# A nanobody against putative pterin-4-alpha-carbinolamine dehydratase

The starting design is a 113-residue nanobody (VHH) that rests all three CDRs on a mostly helical surface of its target, a putative pterin-4-alpha-carbinolamine dehydratase. All structures and binding effects described here are computed, not measured.

Target sequence: MLPREPFKNIEEIKEELRSKGLRGWRITRGKVRSIVKRYRFKDFVEAVNFIERVKDIAEEMEHHPDICIFNYNNVKVSLTTHDAGGITQWDIELALRIEELYRSIKTSPKP

Starting nanobody: DVQLVESGGGLVQPGGSLRLSCAASESISSWSLMAWYRQGPGEQRELVAVIFITGTTLYADSVKGRFTISRDNAKNMVYLLMSNLRPEDTAVYYCNRNRRSPWGQGTQVTVSS

The two are predicted to dock like this:
């Protein structure tokens, strides 16, 4: 198989999340597992801007999250590799890029 | 369009080593990943190795333990160090950002017994 093999079990996923510093990500139950995280922003504009930036990363990687906005300033991101049937390194790498983006938004000077 | 120039290929005996280079026409420092592909005669291009912006690497099973991908963001270069080469590794090798056009011309690697 090409380098899109899913992690063998939940313990490998947990260790990868821990070792990469991906705090606040939860592993879903079921046949096809996902990693999920909820982000909270100060307002709708910031939340939508975040989603736009995630879109750019996802397009670059050709690897796309499930993403939704709710309660006007909350964004839920869910990652899995559907054609692999589970969580792969590609999901971890996308999560890391999204985390970096989030940190950059929270530390950017306000106009 | 980004220009990608592969180099470093050649004729080598089985068991030998080669280092392929990929020069990009623009900064690669913000790119989420770079990869090497190869294409044998009459075959489709196959993914051989990936290096993510984080430094994490992935390899096809056929080359794992023998090939090493690396990137030098300051020089806009991506490398593939190939060791213990086999006749099956004979192919044109291409670097790419993630199967995005345009492709470079590639560099021929020939491993002959």
């Amino acid at each position: 198989m090409l380098p899109r093999e899913p992690f063998k079990n939940i313990e490998e996923i947990k260790e990868e999340l821990r070792s990469k510093g991906l705090r606040g990500w939860r592993i879903t139950r079921g046949k096809v597992r996902s990693i999920v995280k909820r982000y909270r922003f100060k307002d709708f504009v910031e939340a939508v801007n975040f989603i736009e930036r995630v879109k750019d990363i996802a397009e670059e990687m050709e690897h796309h999250p499930d993403i939704c906005i709710f309660n006007y300033n909350n964004v839920k991101v869910s990652l899995t590799t559907h054609d692999a049937g589970g969580i792969t390194q590609w999901d971890i790498e996308l999560a890391l890029r999204i985390e970096e983006l989030y940190r950059s938004i929270k530390t950017s000077p306000k106009p | 369009d980004v220009q990608l120039v592969e180099s470093g290929g050649g004729l080598v005996q089985p068991g030998g080593s080669l280092r392929l280079s990929c020069a990009a026409s623009e900064s690669i420092s913000s790119w989420s990943l770079m990869a090497w592909y190869r294409q044998g005669p009459g075959e489709q291009r196959e993914l051989v190795a990936v290096i993510f912006i984080t430094g994490t690497t992935l390899y096809a099973d056929s080359v794992k333990g023998r090939f090493t991908i690396s990137r030098d963001n300051a020089k806009n270069m991506v490398y593939l160090l190939m060791s213990n080469l086999r006749p099956e590794d004979t192919a044109v090798y291409y670097c790419n950002r993630n199967r995005r056009s345009p492709w470079g011309q590639g560099t021929q690697v020939t491993v002959s017994s």

Numbering is sequential along each chain and follows no antibody scheme. In CDR2, F52 lies against target W90 and E93, while T54 and T56 both hydrogen-bond to that glutamate. In CDR1, S32 meets target E60, M61 and R97, and L33 touches target W90. CDR3 runs along the target's acidic stretch from E59 to E62, pairing binder R97 with target E60 and binder R99 with target E62. Framework residues L47 and L58 cover target P3.

## The surface around target W90 and M61

The first variant combines F52I with Y59R. In the starting design, which is the initial baseline, F52 packs against target W90 and E93, and Y59 only grazes target P3. The variant is predicted to bind far more weakly and is dropped. It has no reliable modelled position on the target, so its contacts cannot be read. Losing an aromatic ring beside the tryptophan is a plausible cause, but the two mutations cannot be separated.

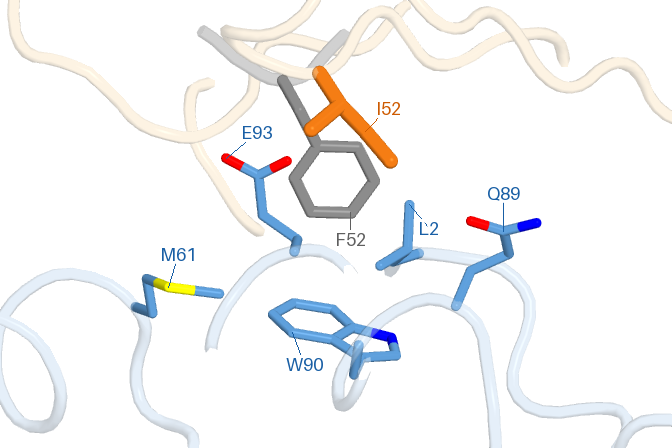
F52I near target M61, W90 and E93, with the old side chain in gray, the new one in orange and target residues in blue. Throughout, dashed lines are the polar contacts of just the one model drawn; the description keeps to bonds found in a majority of the models.

V50M and N98K change a valine that just reaches target W90 and an asparagine that hydrogen-bonds to the backbone of target M61. The modelled interaction gets weaker, and the baseline stays. M50 now rests on target W90, and K98 trades the hydrogen bond for packing against target E60. Binder R99 gains a backbone hydrogen bond to target E62 but comes close to the like charge of target R4. One of the longer side chains may be shifting how the nanobody sits.

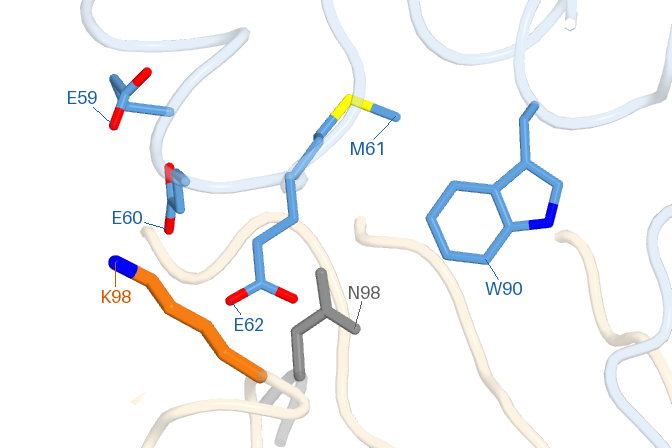
N98K beside target E59 to E62 and W90.

F52W enlarges the ring that meets target W90 and E93, and N98D puts an acid where the asparagine bonds to the backbone of target M61. Predicted binding is much weaker, so neither is kept. No dependable arrangement of the complex emerges. Tryptophan may be too bulky here, or aspartate may be repelled by the nearby target glutamates.

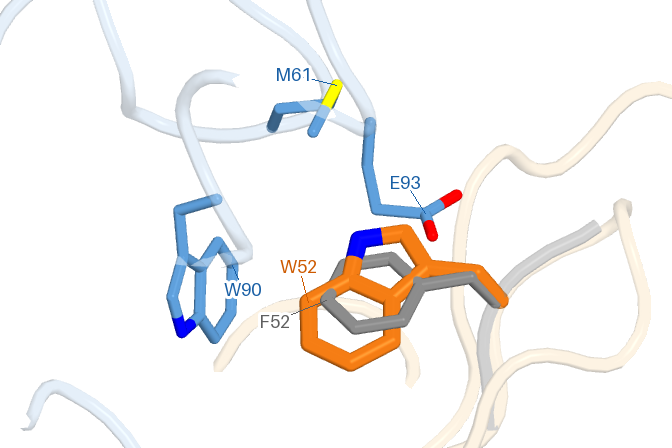
F52W, with the variant laid onto the baseline's pose, near target M61, W90 and E93.

The next variant pairs S32L with F52H. The serine hydrogen-bonds to target E60 and R97 and touches M61, while the phenylalanine lies on target W90 and E93. The modelled interaction weakens sharply, and the pair is discarded. The nanobody cannot be placed with confidence. Leucine adds bulk and removes a hydroxyl, and histidine is more polar than phenylalanine, so either could spoil the fit.

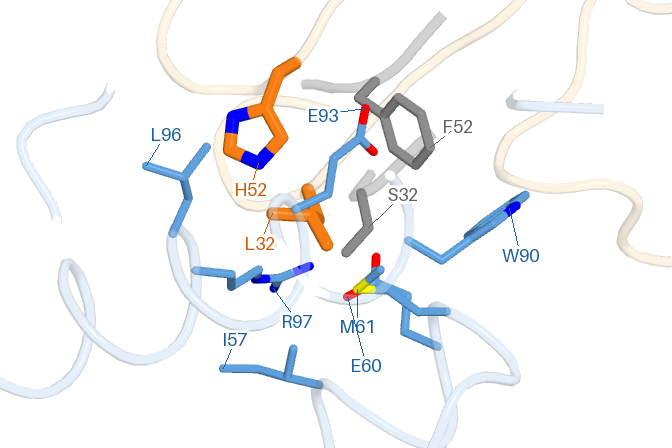
S32L and F52H among target E60, M61, W90, E93 and R97.

S30N alters a residue in faint contact with target E60 and R97, and F52M replaces the ring on target W90 and E93 with a flexible chain. This variant is predicted to bind far more weakly and is set aside. M52 reaches the same two residues, and N30 still grazes target E60. However, binder T56 loses its contact with target Q89, and binder N98 its bond to target M61. Methionine may fill the space without bracing the interface as a flat ring does, though S30N could contribute.

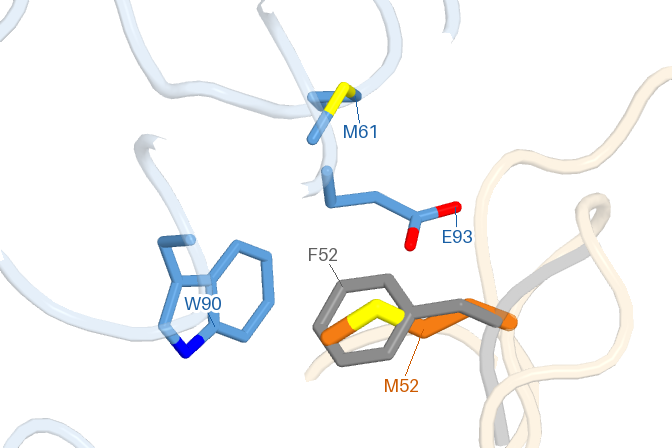
F52M against target M61, W90 and E93.

F52L comes with R99K, changing both the ring against target W90 and E93 and the arginine that forms a salt bridge with target E62. The modelled interaction gets much weaker, leaving the starting design as the baseline. The complex is too uncertain for contacts to explain the loss. Both mutations preserve the general chemistry, hydrophobic or positive, which suggests that shape matters at one or both positions.

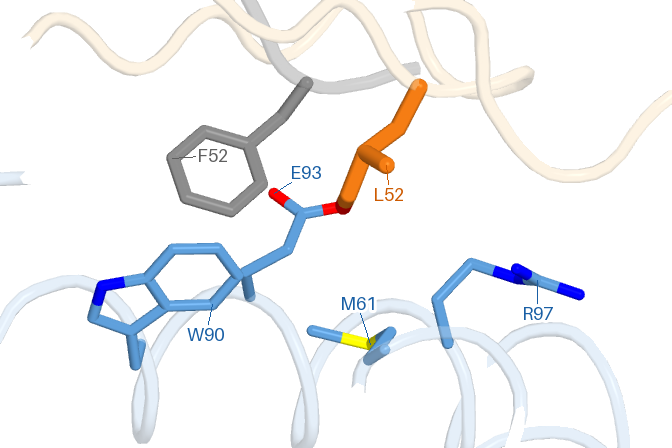
F52L near target M61, W90, E93 and R97.

## The CDR2 threonines and target E93

T56K acts alone on a threonine that hydrogen-bonds to target E93 and packs against target Q89 and E93. The variant is predicted to bind more weakly, so threonine stays. K56 keeps both packing contacts but loses the hydrogen bond, and it forms no salt bridge in exchange. A short, well-placed hydroxyl seems to serve this glutamate better than a positive charge on a long chain.

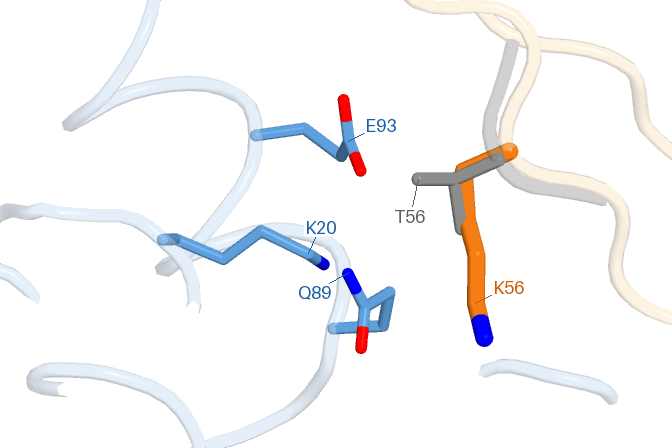
T56K beside target K20, Q89 and E93.

T56D replaces the same partner of target Q89 and E93, this time alongside R99K, at the arginine paired with target E62. Computed binding weakens, and neither mutation carries forward. D56 forms a salt bridge with target K20 but sits near the negative charge of target E93, and K99 has no steady partner. The framework leucines also leave target P3. Both replacements of T56 give up its bond to target E93, a likely shared cost, although the lost arginine bridge may matter here too.

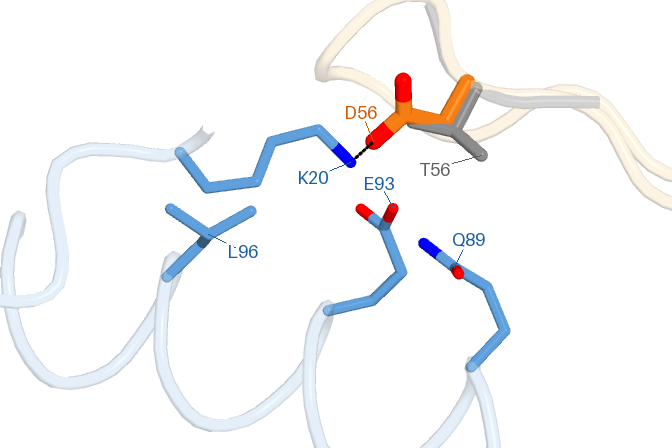
T56D among target K20, Q89, E93 and L96.

Another variant carries T54N and N98M. T54 hydrogen-bonds to target E93 and rests against it and target L96, while N98 bonds to the backbone of target M61. The modelled interaction gets weaker, and the baseline is unchanged. N54 retains the hydrogen bond but not the packing. M98 exchanges its bond for contact with target E62 and W90, and the framework shifts from target P3 toward L2. The new contacts apparently fail to repay those lost, but neither mutation can be singled out.

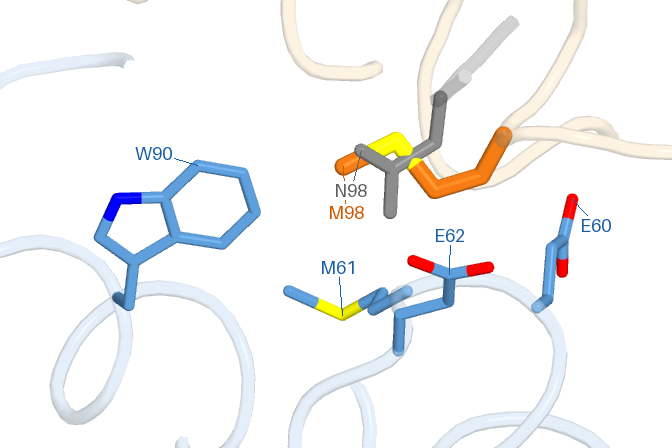
N98M near target E60, M61, E62 and W90.

## CDR3 and CDR2 along the target's helices

N98K on its own replaces the asparagine bonded to the backbone of target M61. The nanobody is predicted to bind more tightly, and this variant becomes the baseline. K98 lies against target E62. Packing also spreads elsewhere, as binder L33 reaches target M61 and binder V50 and L58 settle on target W90. A positive side chain probably suits these acidic surroundings. Since the same mutation loses ground when paired with V50M, the methionine is the likely liability in that earlier pair.

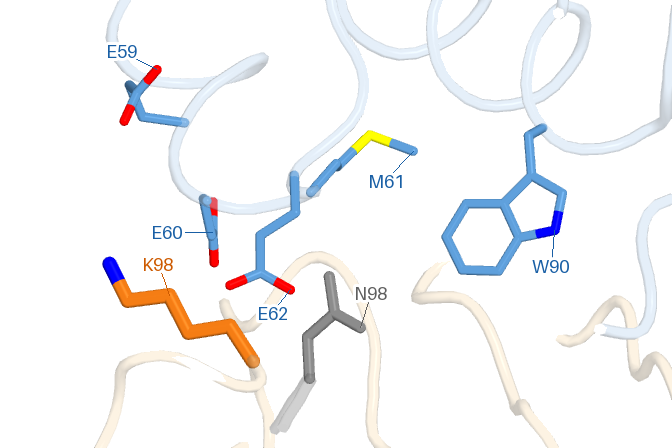
N98K alongside target E59 to E62 and W90.

With K98 in place, I53L and T54S change neighbouring CDR2 residues. I53 only brushes target R97, and T54 both touches and hydrogen-bonds to target E93. The modelled interaction gets stronger, and both mutations join the baseline. L53 now packs against target R97, while S54 keeps the hydrogen bond without the packing. Binder S30 gains a backbone hydrogen bond to target R97, and binder T56 a hydrogen bond to target K20. Leucine's branching may give better reach, or the smaller serine may let the loop settle; their shares are unknown.

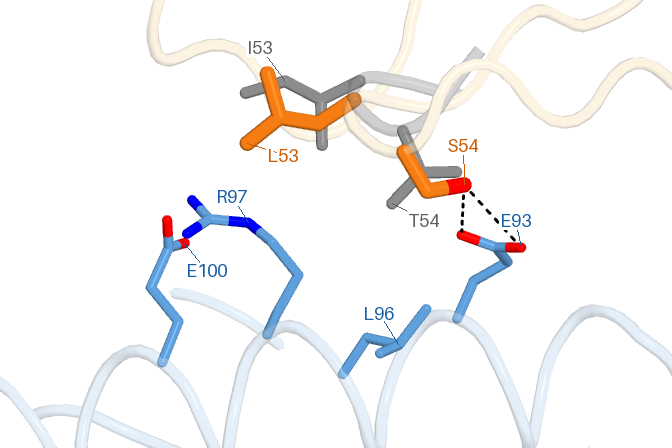
I53L and T54S near target E93, L96, R97 and E100.

R100K changes an arginine that, in this baseline, forms salt bridges with target E59 and E62 and a backbone hydrogen bond with the latter. Predicted binding is about the same, and the arginine is retained. K100 makes only faint contact with target E62. The contacts do not explain why losing those bonds costs so little.

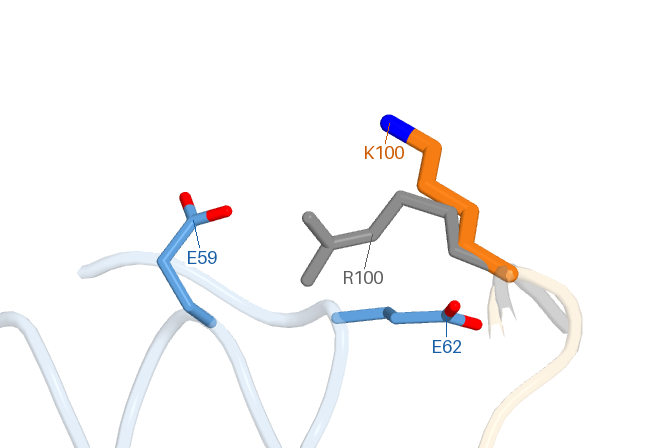
R100K beside target E59 and E62.

F52Y and Y59F add a hydroxyl to one ring and remove it from another. F52 now lies against target M61, W90 and E93, and Y59 skims target P3. The variant is predicted to bind far more weakly and is not adopted. It yields no trustworthy pose. Because Y59 is so peripheral, a hydroxyl that cannot be accommodated at position 52 is the likelier cause, though the pair does not isolate it.

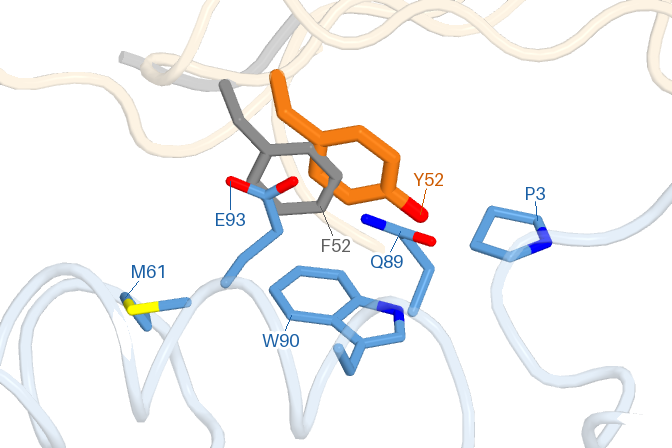
F52Y among target P3, M61, Q89, W90 and E93.

## CDR1 and CDR3 around target E60

S32P and L33F are made together in CDR1. S32 hydrogen-bonds to target E60 and R97 and packs against both and M61, while L33 touches target M61 and W90. The modelled interaction strengthens, making this the new baseline. P32 rests on target E60 and M61 without the serine's hydrogen bonds, and F33 keeps the leucine's partners. Binder K98 gains a salt bridge with target E60, while binder S30 loses its bond to target R97. Proline may stiffen the loop and phenylalanine may cover the hydrophobic patch more fully, but the gain belongs to the pair.

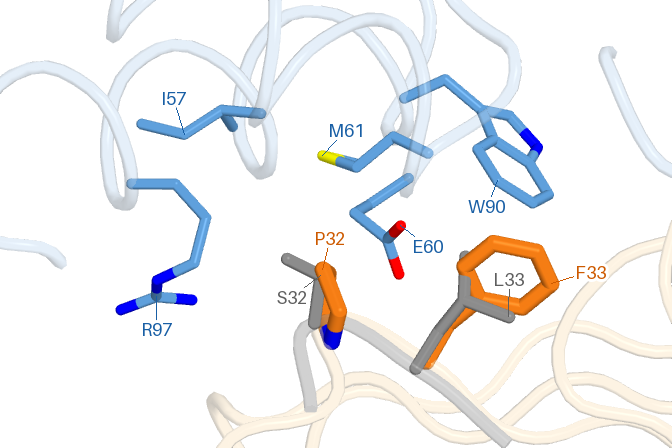
S32P and L33F near target I57, E60, M61, W90 and R97.

K98F and R100N replace two positive residues in CDR3. K98 pairs with target E60 and touches E62, and R100 bridges target E59 and E62. Binding is predicted to be weaker, so the baseline holds. F98 only grazes target M61 and E62, N100 scarcely reaches target E62, and binder R97 loses its salt bridge with target E60. The loop probably needs more positive charge to hold this acidic stretch.

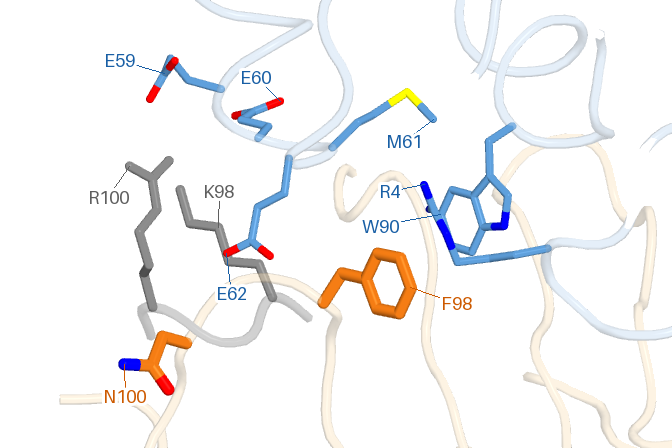
K98F and R100N near target R4, E59 to E62 and W90.

S30G removes a side chain that has no steady contact with the target in this baseline. The modelled interaction is essentially unchanged, and serine stays. Glycine finds no lasting partner either, consistent with a position outside the working interface.

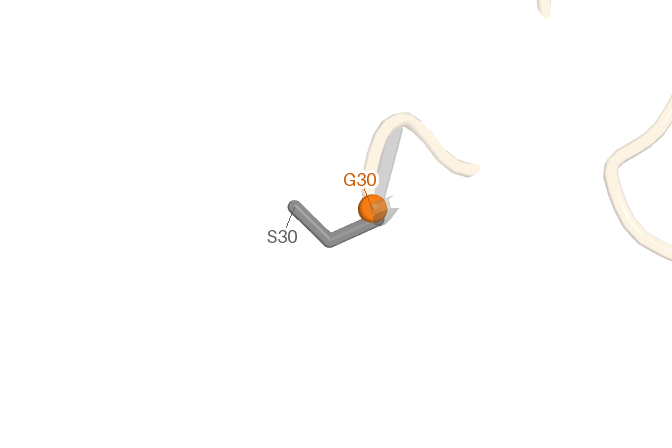
S30G, with no target residue close enough to be drawn.

S30G is then combined with K98F, changing the unengaged serine and the lysine that bridges to target E60 and lies on E62. The variant is predicted to bind more weakly and is not kept. G30 remains free of steady contacts. F98 packs against target E62 but cannot form the salt bridge, and binder R100 loses its bridge to target E59 and its backbone bond to target E62. As S30G alone makes little difference, K98F is the likely cause, probably through the lost charge.

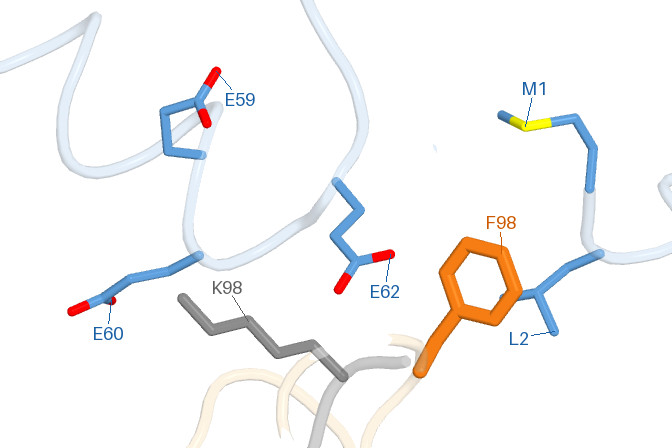
K98F near target M1, L2, E59, E60 and E62.

## The complete interface

The best design carries S32P, L33F, I53L, T54S and N98K. It is predicted to bind far more tightly than the starting nanobody, and its interface is modelled with confidence.

Final nanobody: DVQLVESGGGLVQPGGSLRLSCAASESISSWPFMAWYRQGPGEQRELVAVIFLSGTTLYADSVKGRFTISRDNAKNMVYLLMSNLRPEDTAVYYCNRKRRSPWGQGTQVTVSS

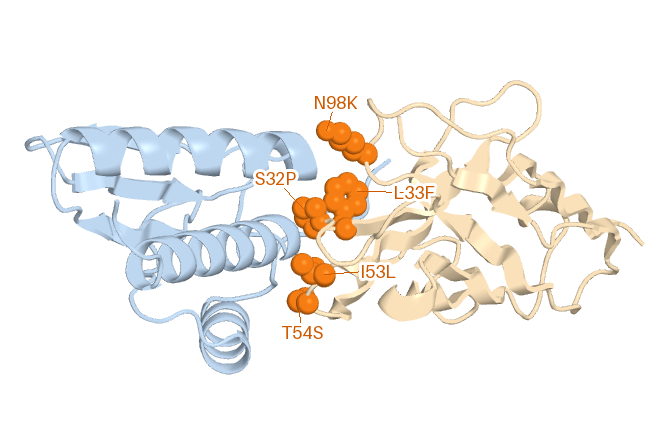
The final complex, with the target in pale blue, the binder in pale orange and side chains that differ from the start as orange spheres.

The predictions favor a closely fitted hydrophobic cover for target W90 and M61, supplied by binder F33, V50, F52 and L58, with P32 alongside and L47 on target L2 and P3. Phenylalanine is the choice at position 52. Every variant that replaces it is predicted to bind far more weakly, although each also carries a second mutation. At position 50, valine is favored over the longer methionine. In CDR1, P32 and F33 are supported as a pair.

Around target E93, the predictions favor small hydroxyl side chains at binder positions 54 and 56, with L53 against target R97 as the companion to S54. Lysine at position 56 is best avoided, and aspartate there is also suspect.

Along target E59 to E62, they favor a positively charged CDR3 running from binder R97 to R100. Lysine is preferred at position 98, where variants with acidic or hydrophobic residues fare worse. Arginine is the safer choice at 99, although it is never changed alone. Position 100 accepts lysine and position 30 accepts glycine with little change in predicted binding.